Researcher: What surface of the target does this binder cover?

Modeller: It covers a patch where a helix meets neighbouring loops and a strand, with hydrophobic side chains lying beside several acidic ones. The target is a DUF1828 domain-containing protein from Companilactobacillus, and the binder is a nanobody. All structures and binding outcomes here are computed, and none has been measured.

Researcher: The target sequence is: MDTVEMRKAYFEWLRENEKYTELSTNSIRIETPFLDNSLEHIVLYVTNDNPKIIITDNGRTLDNLETHGFTFKIGSPRYILLHSILKMFDLDIFDGEVHIECMEEDFPFAKQKILQGLIRINDLTFLNDVD

The starting nanobody is: QVQLQESGGGLVQAGGSLRLSCAASGTDISYNIMGWYRQAPGKERELVAGITINRRTYYADSVKSRFTISRDNAKNTVYLQMNSLKPEDTAVYYCAAKPITSYTFSYWGQGTQVTVSS

This is the structural model for those sequences.
């Protein structure tokens, strides 16, 4: 087992399976190889909000959960865990969109935070509340 | 029962400062986006400032750089520091709370009058 070859293979796979598409001069779409609870690829959107950037899921995560009947009643276990996930990964919700703001140089850390947060939010479907 | 109680309003000369406070009970504001709205006579209520659970802030253009929103989750209280006040800032100011999954502000205070004389 060769650590150099294993690291190289994974990064080459990431490069081939993660697609950055410029939507405009101030907007990028990132198609990631990470999966949501519907086994669809998680897509991120990066916009310039001078002097910072915003990374968001464009509302897809919460919309998918709500469309499949998973609600966030105030005080419910799912609501409390959502709040904990948002605090843990420095995420906020605005108009149903999960997002993080950062300076451009912090993009790699911010991207990792929102990806982990979105995966954890998707796992809230494991808390069945009969809706 | 959720209650939001504003204080700190009053009469002030143009160029002066006021600090509004909003004490919450029956809810933990750390689970809420907090905001200040204002309504002048004959006008619609407008969002003046907002602060998220992670302390990201929003300001209306008319108050940007003059007003500062902050939150103290340990005291369950949100503040609005208003500097360089102008007569057009005269309004009733309302504290509001939006649970993290709500699209709208669900809880409202009774309001506090701010009057800026020229």
């Amino acid at each position: 087992m060769d650590t150099v070859e294993m690291r190289k293979a994974y990064f080459e796979w990431l490069r081939e399976n993660e697609k950055y598409t410029e939507l405009s001069t101030n907007s990028i779409r990132i198609e990631t190889p990470f999966l949501d609870n519907s086994l669809e690829h998680i897509v991120l959107y990066v916009t310039n909000d001078n002097p910072k950037i915003i990374i968001t899921d464009n509302g897809r995560t919460l919309d998918n959960l709500e469309t499949h009947g998973f609600t966030f009643k105030i005080g419910s276990p799912r609501y409390i865990l959502l709040h904990s996930i948002l605090k843990m990964f420095d995420l906020d919700i605005f108009d149903g969109e999960v997002h993080i703001e950062c300076m451009e140089e912090d993009f790699p850390f911010a991207k990792q935070k929102i990806l982990q947060g979105l995966i954890r939010i998707n796992d809230l479907t494991f808390l069945n509340d009969v809706d | 029962q959720v209650q939001l109680q504003e204080s700190g309003g009053g009469l002030v000369q143009a160029g002066g400062s006021l600090r509004l406070s909003c004490a919450a009970s029956g809810t933990d504001i750390s689970y809420n986006i907090m905001g200040w709205y204002r309504q002048a006579p004959g006008k619609e209520r407008e969002l003046v400032a907002g602060i998220t659970i992670n302390r990201r802030t929003y300001y209306a253009d008319s108050v940007k750089s003059r007003f500062t929103i902050s939150r103290d989750n340990a005291k369950n209280t949100v503040y609005l520091q208003m500097n360089s006040l102008k007569p057009e800032d005269t309004a009733v100011y309302y504290c509001a709370a939006k649970p993290i999954t709500s699209y709208t502000f669900s809880y409202w205070g009774q309001g506090t009058q701010v009057t800026v004389s020229s």

Numbering runs sequentially along each chain, with no antibody scheme. Each variant is compared with the parent, meaning the best design so far. What does the binder edit Thr52→Ser do in CDR2?

Modeller: Computed binding goes down. In the parent, Thr52 hydrogen-bonds to Asp92, in a target loop, and rests against it. Serine keeps the hydroxyl but lacks the methyl group, which may supply packing or hold the hydroxyl in position. The variant has no reliably predicted pose, so that is only an inference.

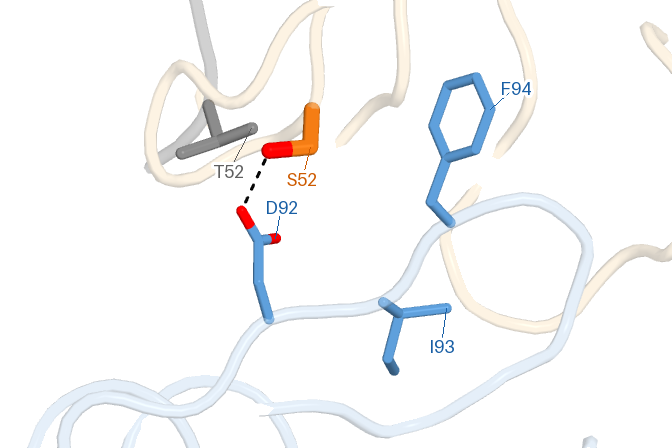
Thr52→Ser, with the old side chain in gray, the new one in orange, and target Asp92, Ile93 and Phe94 in blue. Dashes in these pictures mark polar contacts in a single prediction; the text goes by what most predictions agree on, which may be fewer bonds.

Researcher: And Arg56→Trp, in the same loop?

Modeller: That lowers computed binding. Arg56 forms salt bridges with target Asp90 and Asp92, hydrogen-bonds to the Asp90 backbone and lies against Glu101. A neutral indole probably suits this acidic patch poorly, although the variant's placement is too uncertain to show new contacts.

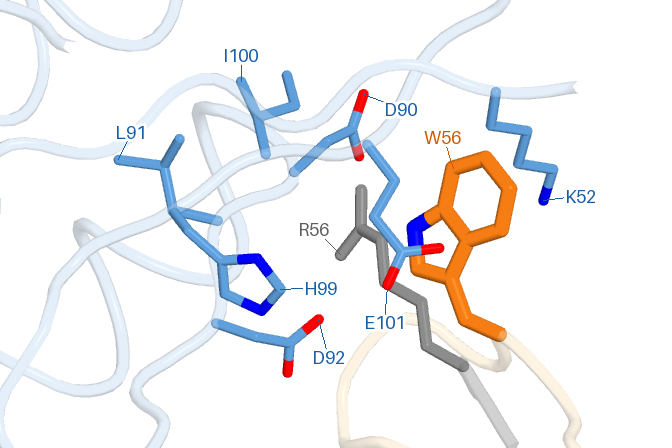
Arg56→Trp near target Asp90, Asp92, His99 and Glu101.

Researcher: How does Thr52→Gly fare?

Modeller: Computed binding drops, and no trustworthy pose emerges. Glycine removes the side chain that meets target Asp92 and makes the backbone more flexible. Together with the serine result, this suggests that the whole threonine side chain is useful.

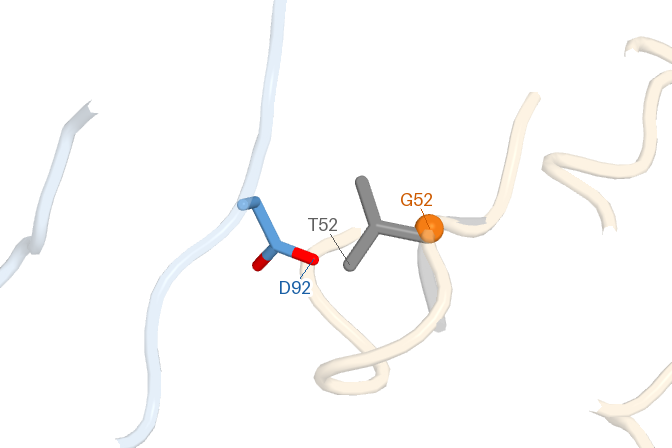
Thr52→Gly laid onto the parent's pose, beside target Asp92.

Researcher: What about its neighbour, Ile53→Ala?

Modeller: It sends computed binding down. Ile53 sits against Leu86 and Lys87 on the target helix, and its backbone hydrogen-bonds to Lys87. Alanine is presumably too short to cover that surface, but the prediction does not settle where this variant sits.

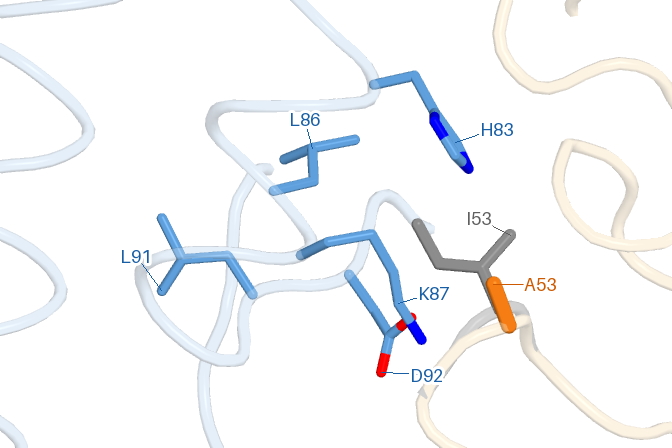
Ile53→Ala laid onto the parent's pose, with target His83, Leu86 and Lys87.

Researcher: What happens with Asn54→Tyr, also in CDR2?

Modeller: Computed binding falls. Asn54 hydrogen-bonds to the backbone of target Leu86 and Leu91 and touches Asp90. Bonds to a backbone demand a particular reach and angle, which a long aromatic side chain is unlikely to match. There is no dependable pose to check that against.

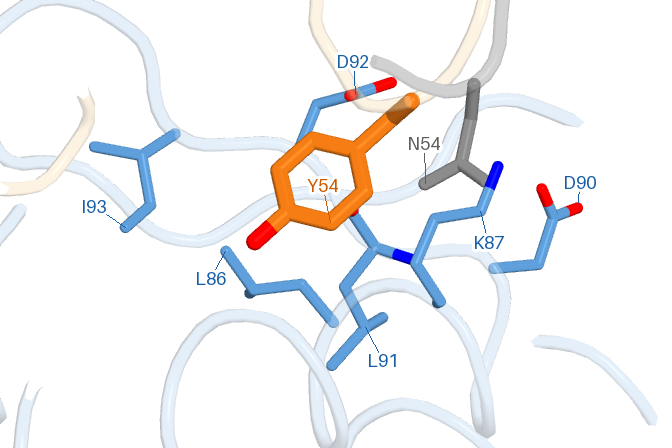
Asn54→Tyr overlaid on the parent's pose, among target Leu86, Lys87, Asp90 and Leu91.

Researcher: And Pro99→Lys, in CDR3?

Modeller: Here computed binding goes down. Pro99 makes a nonpolar contact with target Ile74. Lysine brings a long, charged side chain to that hydrophobic spot, a plausible mismatch, though its own contacts cannot be assigned with confidence.

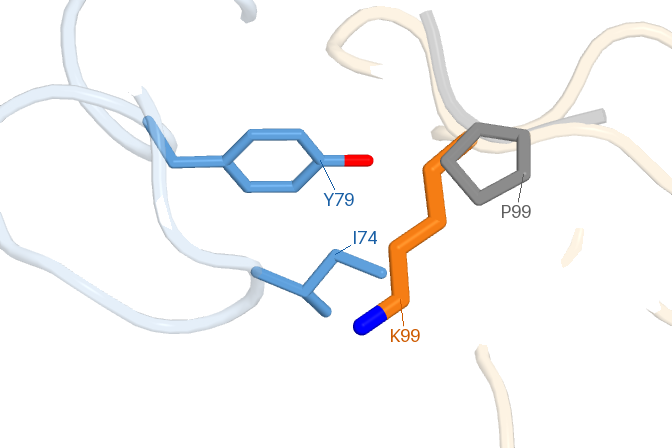
Pro99→Lys overlaid on the parent's pose, beside target Ile74 and Tyr79.

Researcher: What does Asn54→Thr give?

Modeller: Lower computed binding, with an uncertain pose. Threonine is polar, but it is shorter than asparagine and branches close to the main chain. Its hydroxyl probably cannot replace the amide's bonds to the backbone of target Leu86 and Leu91.

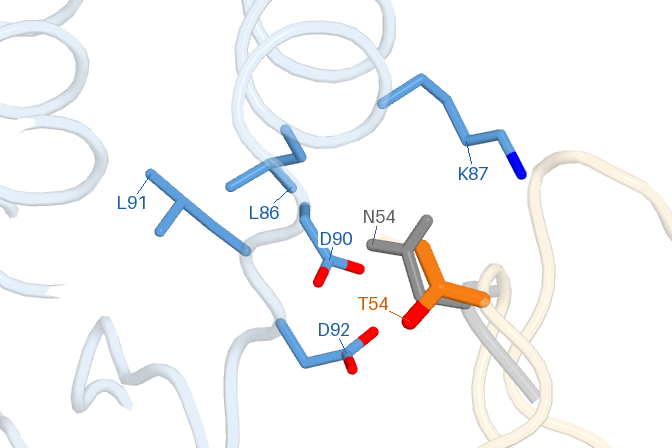
Asn54→Thr laid onto the parent's pose, with target Leu86, Asp90 and Leu91.

Researcher: And Asn54→Asp?

Modeller: Computed binding declines, again without a convincing pose. Aspartate has nearly the shape of asparagine, but its charged side chain cannot donate a hydrogen bond. It also brings negative charge near target Asp90 and Asp92. Either difference could be responsible.

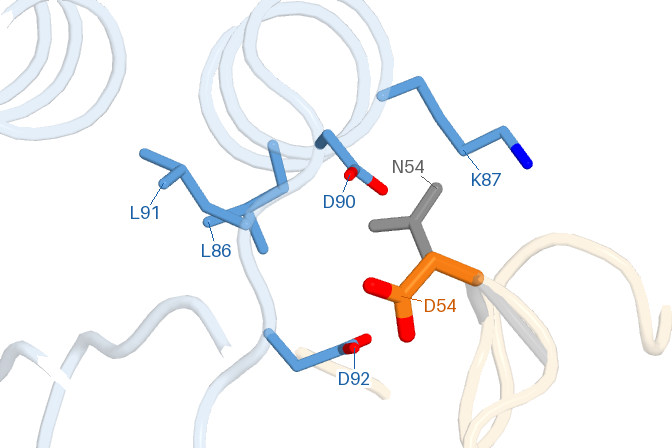
Asn54→Asp laid onto the parent's pose, with target Leu86, Asp90, Leu91 and Asp92.

Researcher: How about Arg56→Glu?

Modeller: This edit takes computed binding down. It reverses the charge that pairs with target Asp90 and Asp92, so repulsion would be expected in place of the salt bridges. The variant cannot be placed reliably on the target.

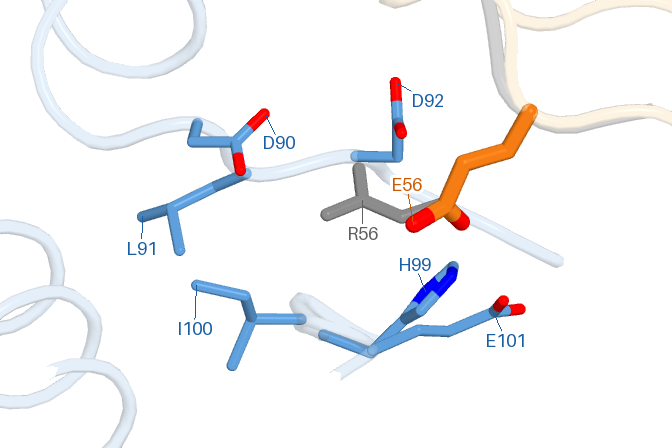
Arg56→Glu overlaid on the parent's pose, near target Asp90, Asp92 and Glu101.

Researcher: What does Tyr31→Lys do in CDR1?

Modeller: Computed binding goes down, so the starting design remains the parent. The Tyr31 ring lies across target Tyr79, Ile80 and His83. A flexible lysine probably cannot replace that broad surface, though its position is unresolved.

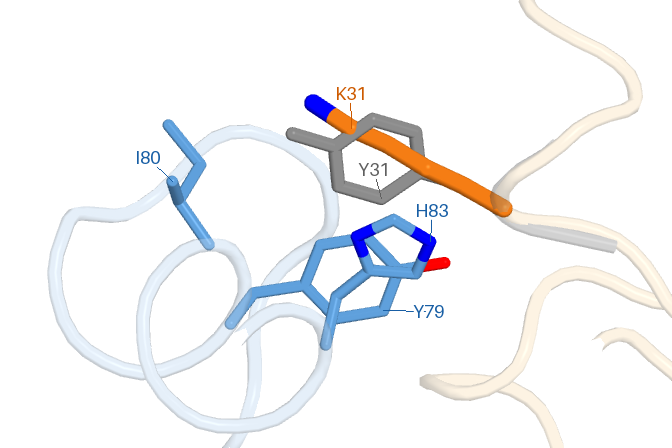
Tyr31→Lys overlaid on the parent's pose, with target Tyr79, Ile80 and His83.

Researcher: And Pro99→Ala?

Modeller: Computed binding goes up sharply, and this variant becomes the parent. Ala99 keeps the contact with target Ile74 and also meets Tyr79. Elsewhere, binder Ile33 and Tyr58 gain contact with target Phe94, and binder Ile53 with target His83. Some packing is lost: binder Asn54 with target Asp90, binder Ile100 with target Leu82, and binder Thr101 with target Tyr79.

Such widespread changes suggest that removing the proline ring lets CDR3 relax and the nanobody settle differently. Lysine removes the ring too, yet lowers computed binding, so being small and nonpolar seems to matter as well.

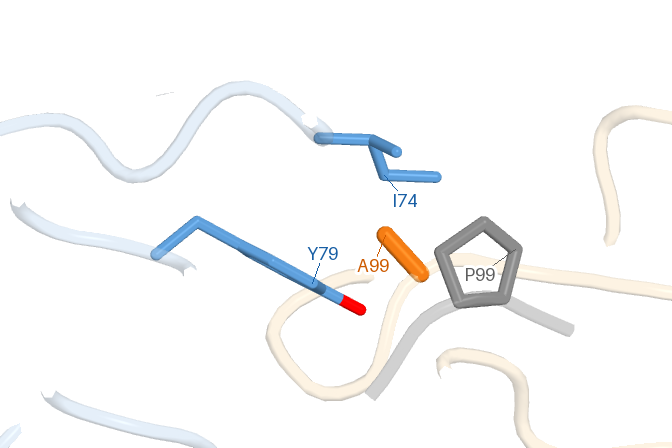
Pro99→Ala beside target Ile74 and Tyr79.

Researcher: With Ala99 in place, what does Asn32→Leu do in CDR1?

Modeller: It raises computed binding and is carried forward. Asn32 only grazes target Ile74, whereas leucine nestles against it, and binder Tyr107 in CDR3 now contacts Ile74 too. The likely benefit is a more complete hydrophobic cover over that isoleucine, built from both CDR1 and CDR3.

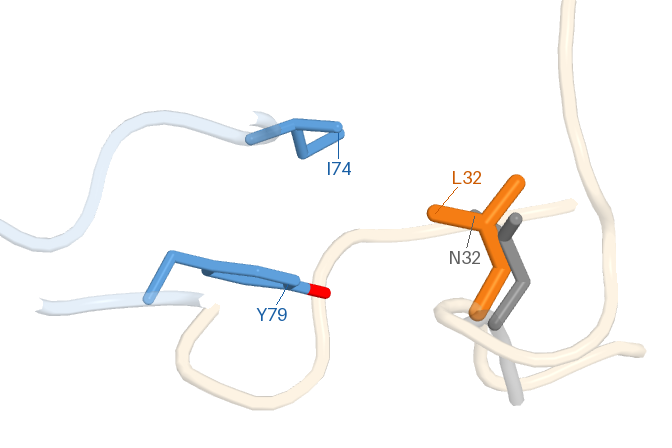
Asn32→Leu near target Ile74 and Tyr79.

Researcher: How does Asn54→Thr fare in this parent?

Modeller: Computed binding goes down steeply. Here Asn54 bonds to the backbone of target Leu86 and Leu91 and also to Lys87, while touching Asp92 and bonding to it through its own backbone. Threonine touches and hydrogen-bonds to Asp92 alone. Farther away, binder Tyr58 loses its bond to target His99, and binder Ile100 trades target His83 and Leu86 for Leu82. The asparagine therefore appears to anchor CDR2 in a way that also helps position CDR3.

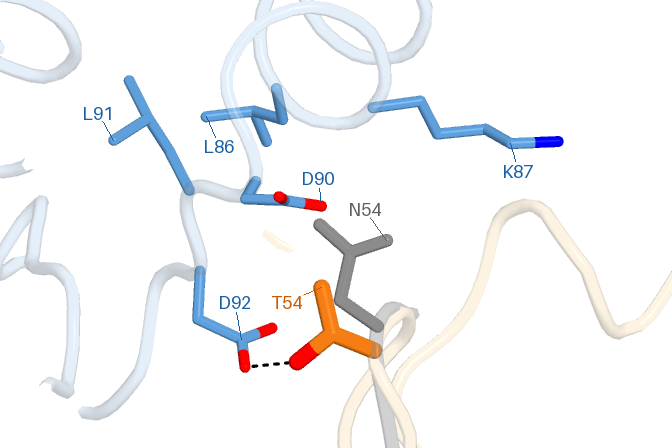
Asn54→Thr among target Leu86, Lys87, Leu91 and Asp92.

Researcher: What about Tyr31→Asp?

Modeller: The result is a large fall in computed binding. Both residues hydrogen-bond through their backbone to target Tyr79. Aspartate gives up the ring's packing against Tyr79 and His83 for a hydrogen bond to His83, and binder Ile53 gains a backbone bond to target Lys87. Those new bonds apparently do not repay the lost packing. As with lysine, a charged side chain seems a poor substitute for the ring.

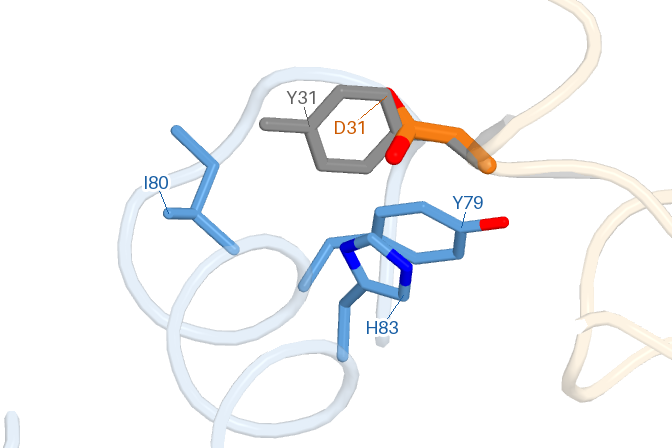
Tyr31→Asp with target Tyr79, Ile80 and His83.

Researcher: And Tyr58→Thr, in CDR2?

Modeller: Computed binding stays about level, and the parent is kept. Tyr58 leans on target Phe94 and hydrogen-bonds to His99, while threonine makes no lasting contact with the target. The contacts do not explain why that loss costs so little. Perhaps the tyrosine contributes less than its appearance suggests.

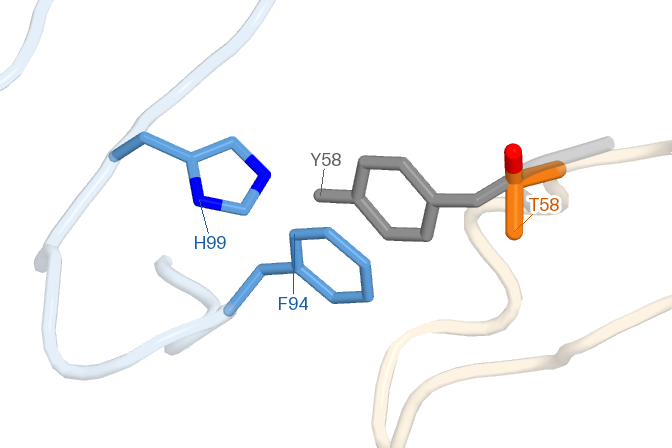
Tyr58→Thr near target Phe94 and His99.

Researcher: What does Tyr58→Arg give?

Modeller: Computed binding goes up, and the edit joins the parent. Arginine keeps the contact with target Phe94 and exchanges the His99 hydrogen bond for a salt bridge with Asp95. Its long side chain can lie along a ring while presenting a charge to a nearby acid. Since threonine sheds the tyrosine's contacts at little cost, the new salt bridge is the likeliest source of the gain.

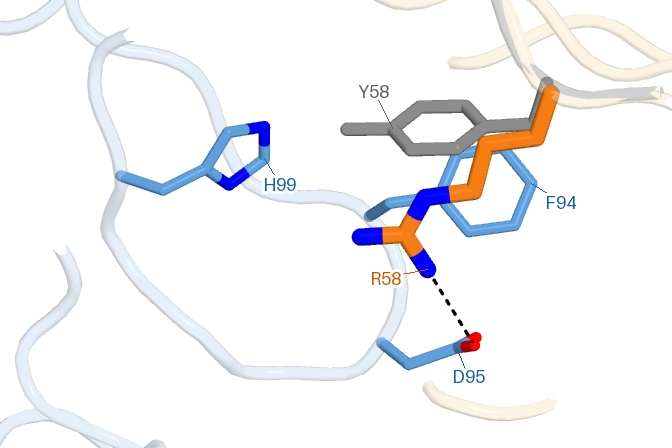
Tyr58→Arg with target Phe94, Asp95 and His99.

Researcher: And Arg56→Asn?

Modeller: That brings computed binding down, so Arg56 stays. Asparagine hydrogen-bonds to target Asp92, but the salt bridges, the bond to the Asp90 backbone and the contact with Glu101 disappear. Taken with tryptophan and glutamate, this suggests that the site favors positive charge with a long reach.

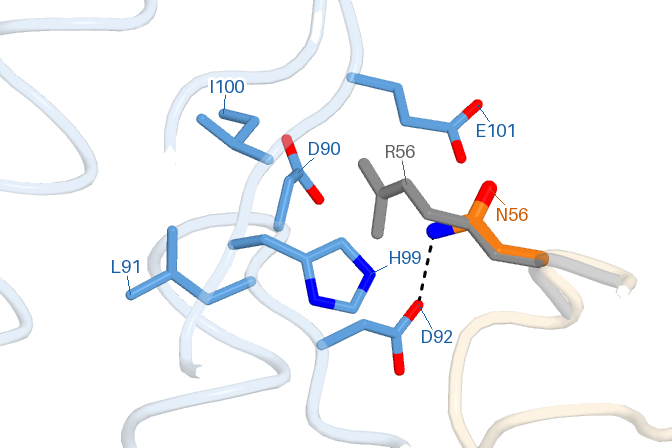
Arg56→Asn near target Asp90, Asp92 and Glu101.

Researcher: Which design comes out best overall?

Modeller: The one carrying Asn32→Leu + Tyr58→Arg + Pro99→Ala. Its computed binding is far above that of the start, and its interface is predicted with confidence. Its sequence is: QVQLQESGGGLVQAGGSLRLSCAASGTDISYLIMGWYRQAPGKERELVAGITINRRTRYADSVKSRFTISRDNAKNTVYLQMNSLKPEDTAVYYCAAKAITSYTFSYWGQGTQVTVSS

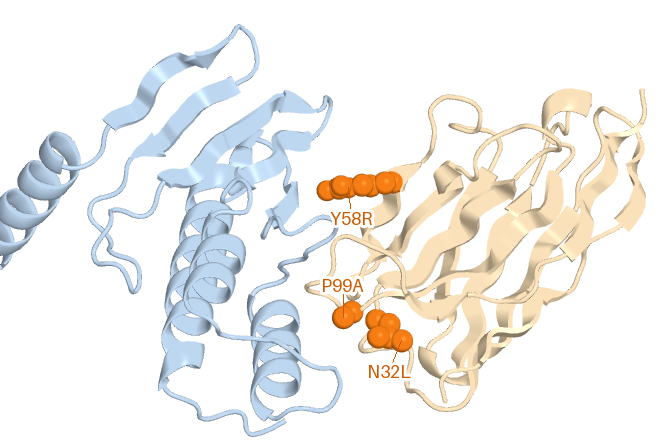
The whole final complex, with the target in pale blue, the binder in pale orange and the side chains that differ from the start as orange spheres.

Researcher: What does this target want from a binder?

Modeller: Over the helix and the nearby Ile74, the predictions favor nonpolar cover. On the binder, that means an aromatic ring at 31, leucine at 32, a substantial aliphatic side chain at 53 and a small alanine at 99. Binder Ile100 also lies along the helix, and Ile33 and Leu47 meet target Phe94, but no variant tests those positions.

Along the target's acidic loop, they favor well-fitted polar groups and positive charge: binder Thr52 against Asp92, Asn54 bonded to the target backbone, Arg56 paired with Asp90 and Asp92, and Arg58 paired with Asp95.

They argue against trimming binder positions 52 or 53, replacing the amide at 54, removing or reversing the charge at 56, placing a charge at 31, and having proline or lysine at 99. Positive charge is predicted to help where it meets a target carboxylate, and to hurt where it displaces hydrophobic packing.